User: A phenylalanine ring lies among arginines at this site on an HTH araC/xylS-type domain-containing protein from an unclassified Bosea. How does my 66-residue minibinder meet it?

The target is: MPKPQKRDNTYYLDRLKRDHPKIHADYLAGKFLSALQAFEAAGLKKRRSRLQELKSAWQAASSAEKVEFLRWLKIAAGTPTVATSSPPIAIDGLLQPWAKARIREIVKAKCLTSADLMQELGFERHDTSLFRALARENRITPDLVIALDKWLVVHAGL

The starting binder is: SNEIFIGDFLMLSGQVRDAMSEPDPSEEEFEMIEQNFRFVLQKMNPRERRIVLALLRFFRRFRARQ

Co-folded model of the target and the binder:
Amino acid sequence: MPKPQKRDNTYYLDRLKRDHPKIHADYLAGKFLSALQAFEAAGLKKRRSRLQELKSAWQAASSAEKVEFLRWLKIAAGTPTVATSSPPIAIDGLLQPWAKARIREIVKAKCLTSADLMQELGFERHDTSLFRALARENRITPDLVIALDKWLVVHAGL
Amino acid sequence: SNEIFIGDFLMLSGQVRDAMSEPDPSEEEFEMIEQNFRFVLQKMNPRERRIVLALLRFFRRFRARQ
């Protein structure tokens, strides 16, 4: 009996060229982001979603790793008692619209100036970075994002 | 205290100046500045209120011309 052929990229590219010449030409023309995408389009490999990768990693993780991940996830999720918006509150330092709206609601309810808010977050009262992020779409530092995330959890019931 | 008043006044005056320097200021920024004025004024004695109100009147004239 012939030996099974190894199934690496070369094997699949040869199959793609032989069995699916249209898709192979499209791959060479740059219409696919990767060889894997071309293989999936031709039915040579099954697509694996990011969600399926997460589920597989979770199942393989040790009990200690699972506990650590859940602890991290609870911090990232933010809200112990009230369903608020989904984490994260910022993407690449830009506050999401729901987070800005929530911050505005809380500062209005507590009658906080921009300086008062910065002080509550543990930052200098004269630091303008958060005001500019709320008013003008400026980026904020990761430290400020972390402080805001905790602050929003504390004020979830307002 | 006098340090809190000075800090809050510098915040307000800086925000007004920054808004005046913006080539296309938004109504959202103006409303946030107005809110800061309102909350600062709640904490002020009568002398401090007069100073802050003078700045607020200046800001409102600028805002009305936009």
């Amino acid at each position: 009996m012939p030996k099974p052929q190894k199934r690496d990229n070369t094997y699949y590219l040869d199959r793609l060229k032989r069995d699916h010449p249209k898709i192979h030409a499209d791959y060479l023309a740059g219409k696919f982001l990767s060889a894997l995408q071309a293989f999936e389009a031709a039915g040579l490999k099954k697509r694996r979603s990011r969600l399926q990768e997460l589920k597989s990693a979770w199942q393989a993780a040790s009990s200690a790793e699972k506990v650590e991940f859940l602890r991290w996830l609870k911090i990232a999720a933010g809200t112990p008692t009230v369903a608020t918006s989904s984490p994260p509150i910022a993407i690449d330092g830009l506050l999401q619209p729901w987070a800005k709206a929530r911050i505005r609601e809380i500062v209005k309810a507590k009658c906080l100036t921009s300086a008062d808010l910065m002080q509550e977050l543990g930052f200098e009262r004269h630091d303008t970075s958060l005001f500019r992020a709320l008013a003008r779409e400026n980026r904020i530092t990761p430290d400020l994002v972390i402080a805001l995330d905790k602050w929003l959890v504390v004020h979830a019931g307002l | 205290s006098n340090e809190i008043f000075i800090g809050d006044f510098l915040m307000l005056s800086g925000q007004v100046r920054d808004a005046m320097s913006e080539p296309d200021p938004s109504e959202e920024e103006f409303e946030m500045i107005e809110q800061n004025f309102r909350f600062v004024l709640q904490k002020m004695n009568p002398r401090e209120r007069r100073i802050v109100l003078a700045l607020l009147r200046f800001f409102r004239r600028f805002r009305a011309r936009q």

Advisor: The structures, and whether each swap helps or hurts binding, are computed predictions with no experimental confirmation. That ring, target Phe131, touches Gln15 on the binder's first helix and Glu29 and Met32 on its second. Binder Asp8, Asp18 and Glu28 form salt bridges with target Arg125, Arg132 and Arg104 respectively, while Glu22 and Glu29 share target Arg136. Farther along the second helix, Asn36 and Phe39 meet the target stretch from Cys111 to Ser114.

User: What does Glu22Gln do, in the loop between the binder's helices?

Advisor: It is expected to enhance affinity, so this mutant becomes the working design. Glutamine rests against target Arg136 where glutamate forms a salt bridge. Binder Ile33 gains contact with target Phe131, while Arg136 loses a backbone hydrogen bond with Asp18 and its packing with Glu29. Since Glu29 still pairs with that arginine, a second charge may be dispensable.

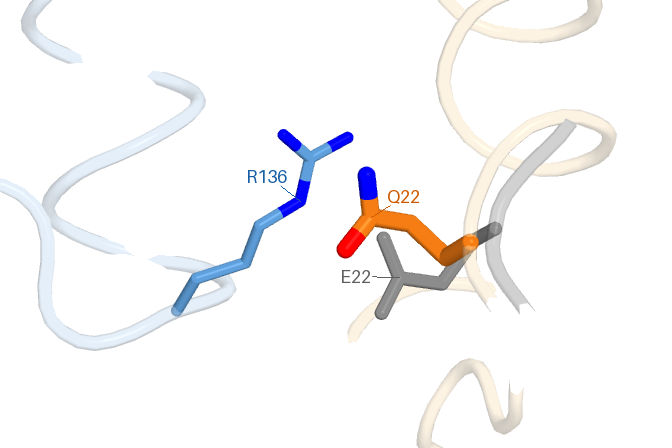
Glu22Gln is shown beside target Arg136, with the old side chain gray, the new one orange and the target residue blue. These views use one predicted model apiece and draw its polar contacts as dashes; a bond that most other predictions lack is treated as absent in the text.

User: And Glu29Lys, on the second helix?

Advisor: Predicted binding is far weaker. Glu29 lies against target Phe131 and Ala135 as well as pairing with Arg136, whereas the mutant cannot be placed reliably. Reversing the charge probably turns attraction to the arginine into repulsion.

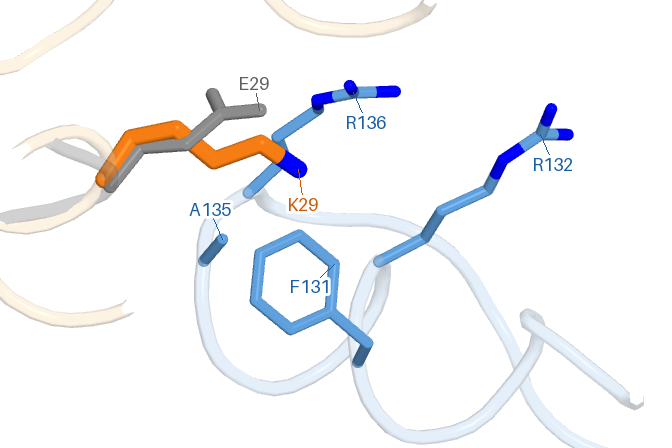
Glu29Lys is overlaid on the earlier pose, near target Phe131, Arg132, Ala135 and Arg136.

User: What about Ile33Met, one turn along?

Advisor: The mutant scores far below the working design. Isoleucine touches target Phe131, but with methionine no convincing bound arrangement emerges. A compact, branched side chain may fit beside the ring better than a longer, flexible one.

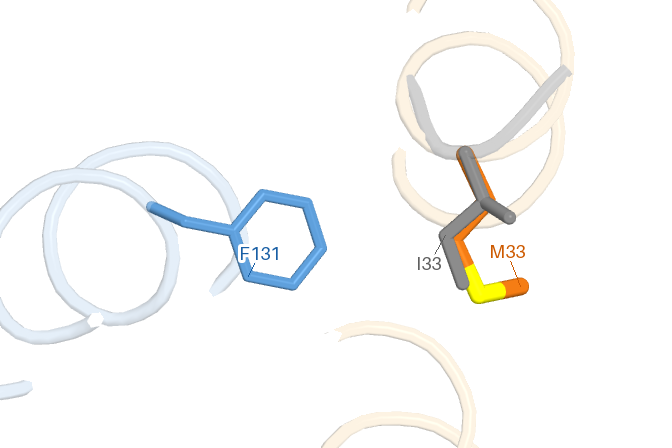
Ile33Met appears with target Phe131.

User: How does Glu28Trp fare, early in that helix?

Advisor: The modelled interaction gets much weaker. Tryptophan still touches target Arg104 and reaches Phe131, Leu134 and Ala135, but the salt bridge is gone. The binder shifts, gaining contacts with target His126 and Val107 while its Met11 leaves Thr113, Ser114 and Ala115. The new contacts apparently cannot make up for the lost charge pair and the displacement.

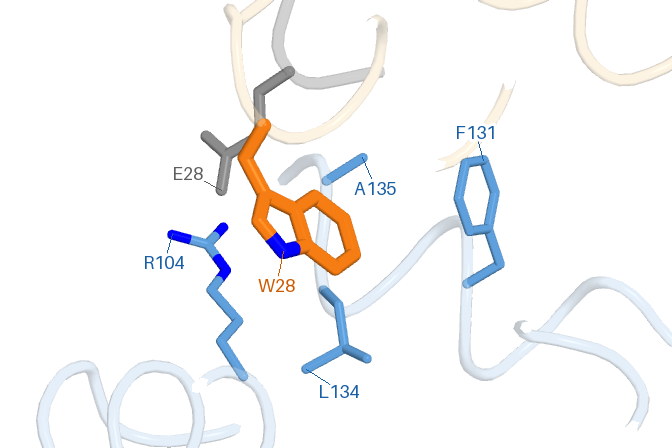
Glu28Trp is drawn with target Arg104, Phe131, Leu134 and Ala135.

User: What happens with Phe39Tyr, farther down the same helix?

Advisor: This swap is expected to reduce affinity. In the working design, Phe39 nestles against target Lys108, Cys111, Leu112 and Thr113. Tyrosine loses Lys108, and binder Asn36 stops packing against Thr113, suggesting that the added hydroxyl disturbs a close fit.

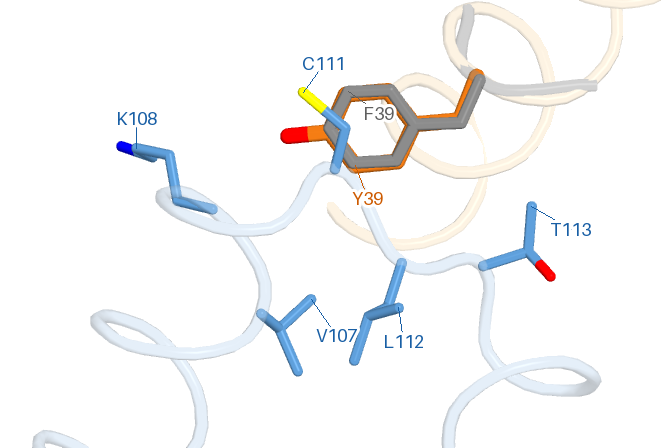
Phe39Tyr is shown among target Val107, Lys108, Cys111, Leu112 and Thr113.

User: And an aromatic ring at binder position 33, Ile33Tyr?

Advisor: Predicted binding is much weaker. The isoleucine contact with target Phe131 gives way to a complex too uncertain to interpret. As with methionine, the side chain may be too long for the space, even though it could in principle stack on the target's ring.

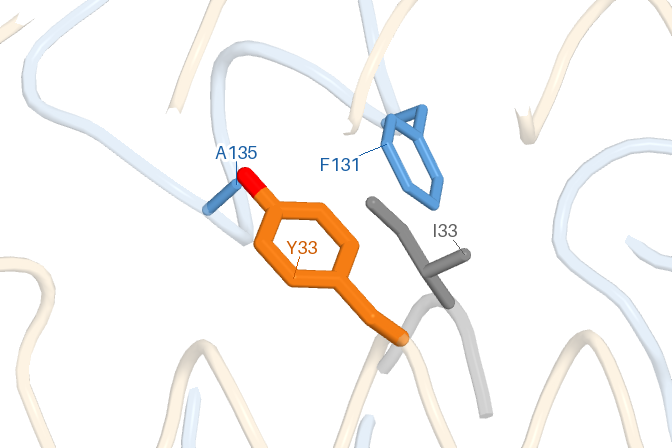
Ile33Tyr appears beside target Phe131 and Ala135.

User: What does Phe39Met do?

Advisor: It is expected to reduce affinity sharply. Methionine keeps target Cys111, Leu112 and Thr113 but loses Lys108, and the binder moves. Its first helix picks up contacts with target His126, Thr128 and Arg132, while Glu28 and Asn36 lose packing on Arg104 and Thr113. A flexible chain may seat the second helix less well than a flat ring.

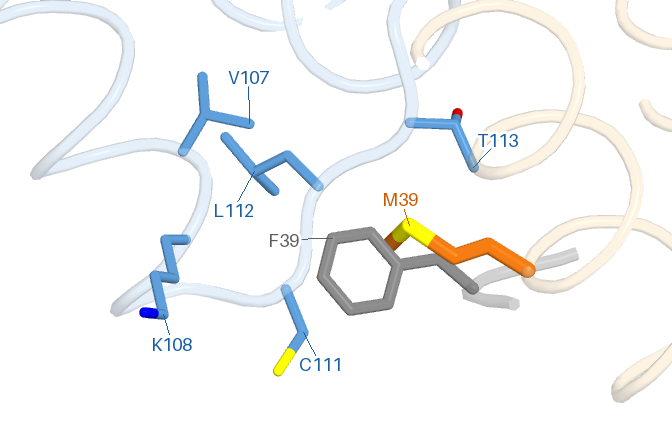
Phe39Met is drawn with target Val107, Lys108, Cys111, Leu112 and Thr113.

User: On the first helix, how about Asp18Leu?

Advisor: The modelled interaction gets weaker. Asp18 only grazes target Arg132 and Arg136 in the working design, while leucine presses against both and Phe131, with a backbone hydrogen bond to Arg136. Binder Gln22 also gains a hydrogen bond to Arg136, though Glu29 loses Phe131. Perhaps removing a negative charge near two arginines costs more than the extra contact returns.

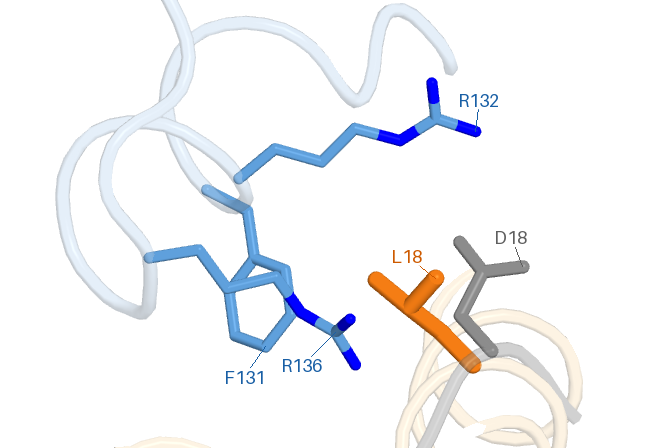
Asp18Leu is shown with target Phe131, Arg132 and Arg136.

User: And next door, Ala19Leu?

Advisor: Predicted binding is essentially unchanged, and alanine stays. It just brushes target Arg136, and leucine finds no lasting contact, so the extra bulk seems to go unused. Binder Asn36 loses its packing on target Thr113 without evident cost.

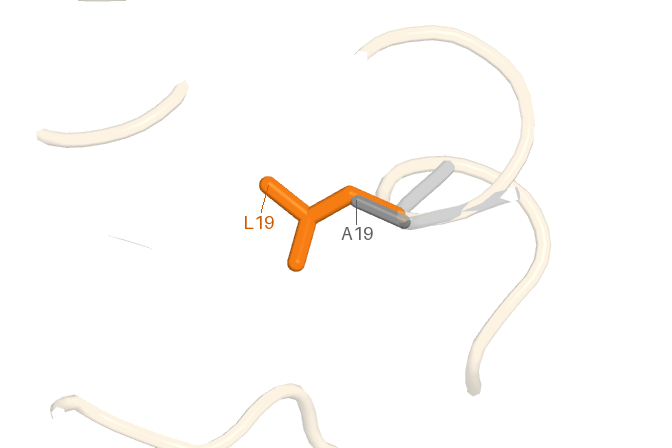
Ala19Leu is shown with no target residue close enough to draw.

User: What comes of Gly7Ser, near the start of that helix?

Advisor: Predicted binding is stronger, and Ser7 joins Gln22 in the working design. Glycine has no consistent partner, whereas serine hydrogen-bonds to target Arg125, a plausible source of the gain. Elsewhere, binder Glu29 regains packing on target Arg136, while Ile33 and Asn36 lose theirs on Phe131 and Thr113.

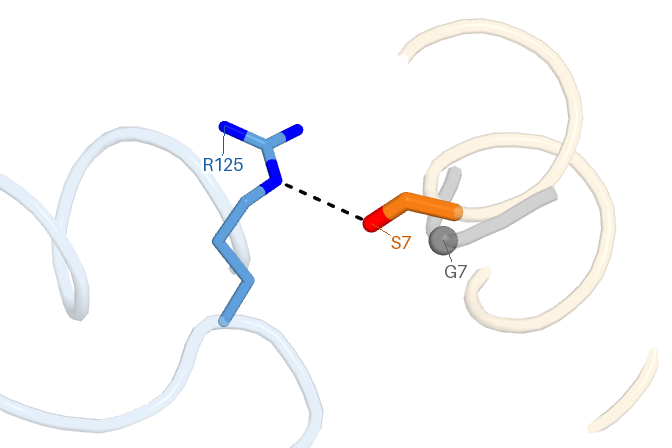
Gly7Ser appears beside target Arg125.

User: How does Asn36Arg compare, midway along the second helix?

Advisor: It scores far below the working design. Asn36 hydrogen-bonds to target Ser114, including its backbone, and the mutant has no dependable placement. Arginine is probably too long to reproduce that close polar fit.

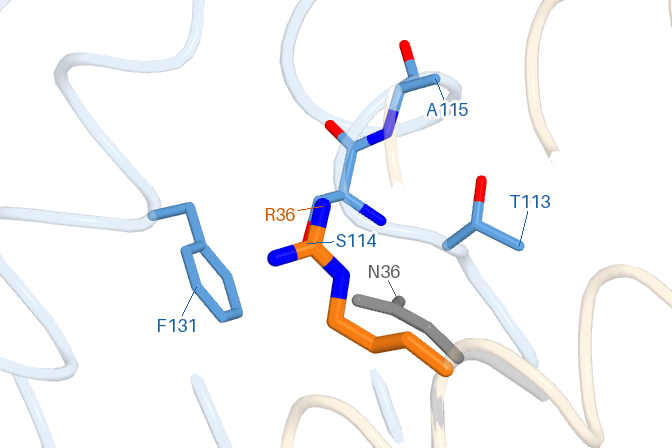
Asn36Arg is overlaid on the earlier pose, near target Thr113, Ser114, Ala115 and Phe131.

User: What about Gln15Arg, on the first helix?

Advisor: The modelled interaction gets far weaker. Gln15 leans on target Phe131, but with arginine the binder's position becomes uncertain. A longer, positive side chain may be unwelcome so near target Arg132.

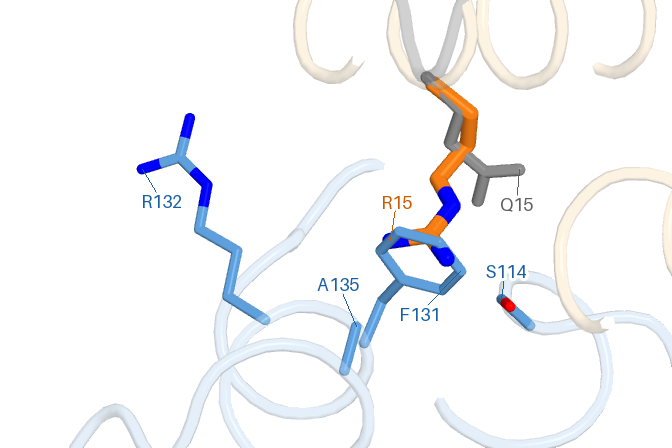
Gln15Arg is overlaid on the earlier pose, near target Ser114, Phe131, Arg132 and Ala135.

User: And Phe39Gln?

Advisor: Predicted binding is much weaker. Glutamine retains target Cys111 and Thr113 but loses Lys108 and Leu112, and binder Glu29 stops packing on Arg136. A polar amide seems a poor substitute for the ring's nonpolar face. Tyrosine, methionine and glutamine all lose Lys108, which points to a need for phenylalanine's particular shape.

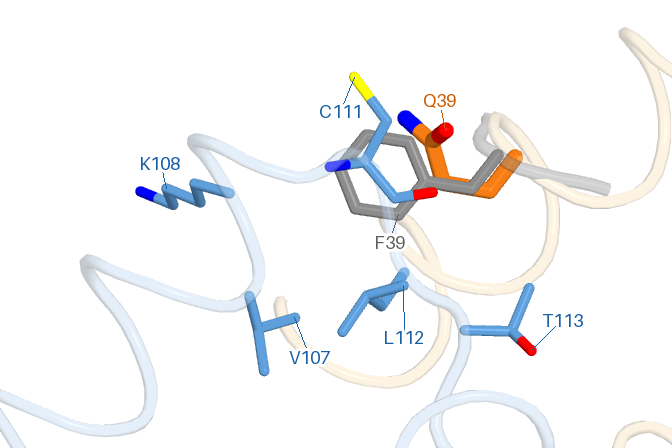
Phe39Gln is shown among target Val107, Lys108, Cys111, Leu112 and Thr113.

User: What does the neighbouring swap Val40Ala do?

Advisor: This mutant scores above the working design and replaces it, keeping Ser7 and Gln22. Valine and alanine both only skim target Thr113, so the local contacts do not explain the gain. Binder Ile33 does recover its contact with target Phe131, perhaps because the helix settles differently.

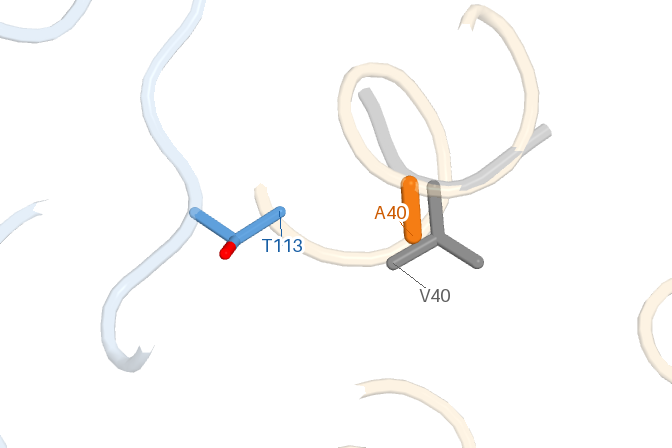
Val40Ala appears with target Thr113.

User: How does Asn36Leu fare?

Advisor: It is expected to reduce affinity greatly. Leucine's side chain cannot make asparagine's hydrogen bonds to target Ser114, and no trustworthy complex emerges. Since the two are similar in size, this result and the arginine mutant together suggest that the position needs both short reach and hydrogen bonding.

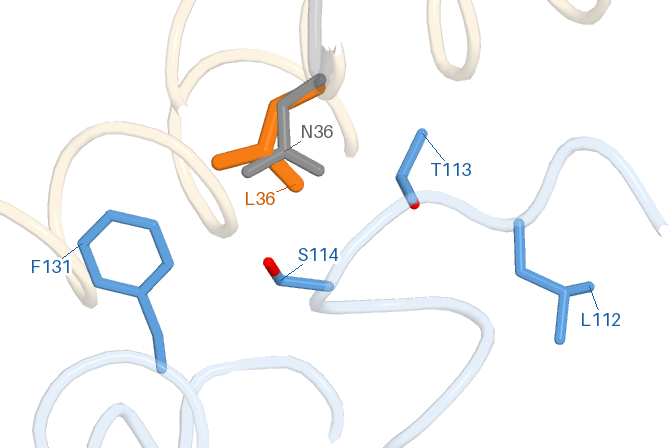
Asn36Leu is overlaid on the earlier pose, near target Leu112, Thr113, Ser114 and Phe131.

User: And Glu28Asp?

Advisor: It scores about level with the working design, which keeps glutamate. The shorter aspartate gives up packing against target Arg104 but preserves the salt bridge. Set beside the tryptophan mutant, this suggests that charge matters more here than contact area.

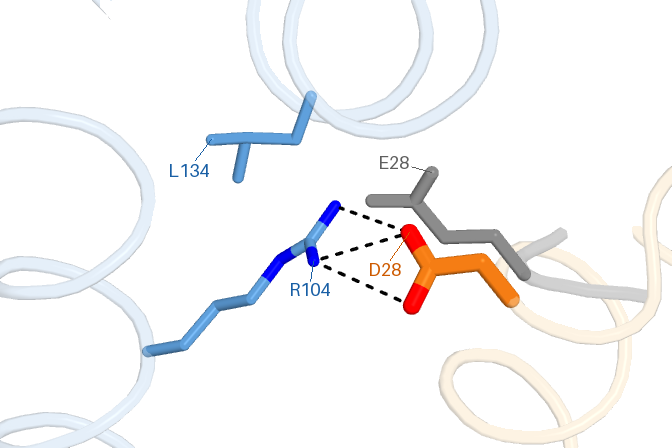
Glu28Asp is drawn with target Arg104 and Leu134.

User: Which design comes out best overall?

Advisor: The one carrying Gly7Ser, Glu22Gln and Val40Ala. Its predicted binding is far stronger than the starting binder's, and its interface is modelled with confidence.

Its sequence is: SNEIFISDFLMLSGQVRDAMSQPDPSEEEFEMIEQNFRFALQKMNPRERRIVLALLRFFRRFRARQ

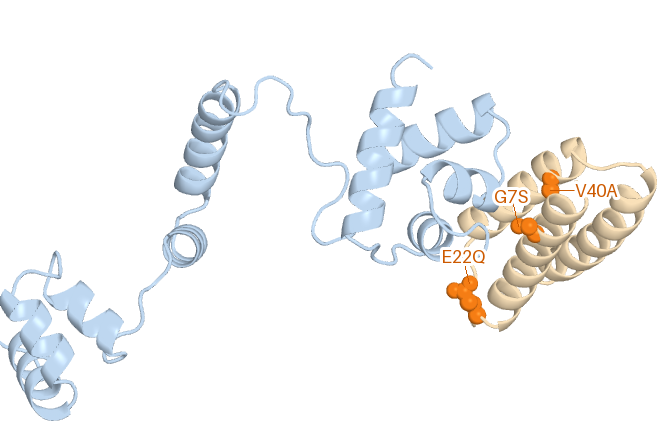
The whole final complex shows the target in pale blue and the binder in pale orange, with side chains that differ from the start as orange spheres.

User: So what does this target want from a binder?

Advisor: The predictions favor close packing around target Phe131, supplied by binder Gln15, Glu29, Met32 and a compact, branched Ile33. They also favor a short amide at binder position 36 for target Ser114, and phenylalanine at 39 against target Val107, Lys108, Cys111 and Leu112. Binder Met11 covers target Thr113 to Ala115, though no swap tests it or Met32.

For the target's arginines, they favor acidic or neutral polar partners: either acid at binder position 28, glutamate at 29, aspartate at 18, serine at 7 and glutamine at 22. At the fringe, alanine is preferred to valine at 40.

They disfavor positive charge at binder positions 15, 29 and 36, longer side chains at 33, leucine at 18 or 36, tryptophan at 28, and every replacement tried for Phe39. Extra contact alone is a poor guide, since both mutants that trade an acid for more hydrophobic packing are predicted to bind more weakly.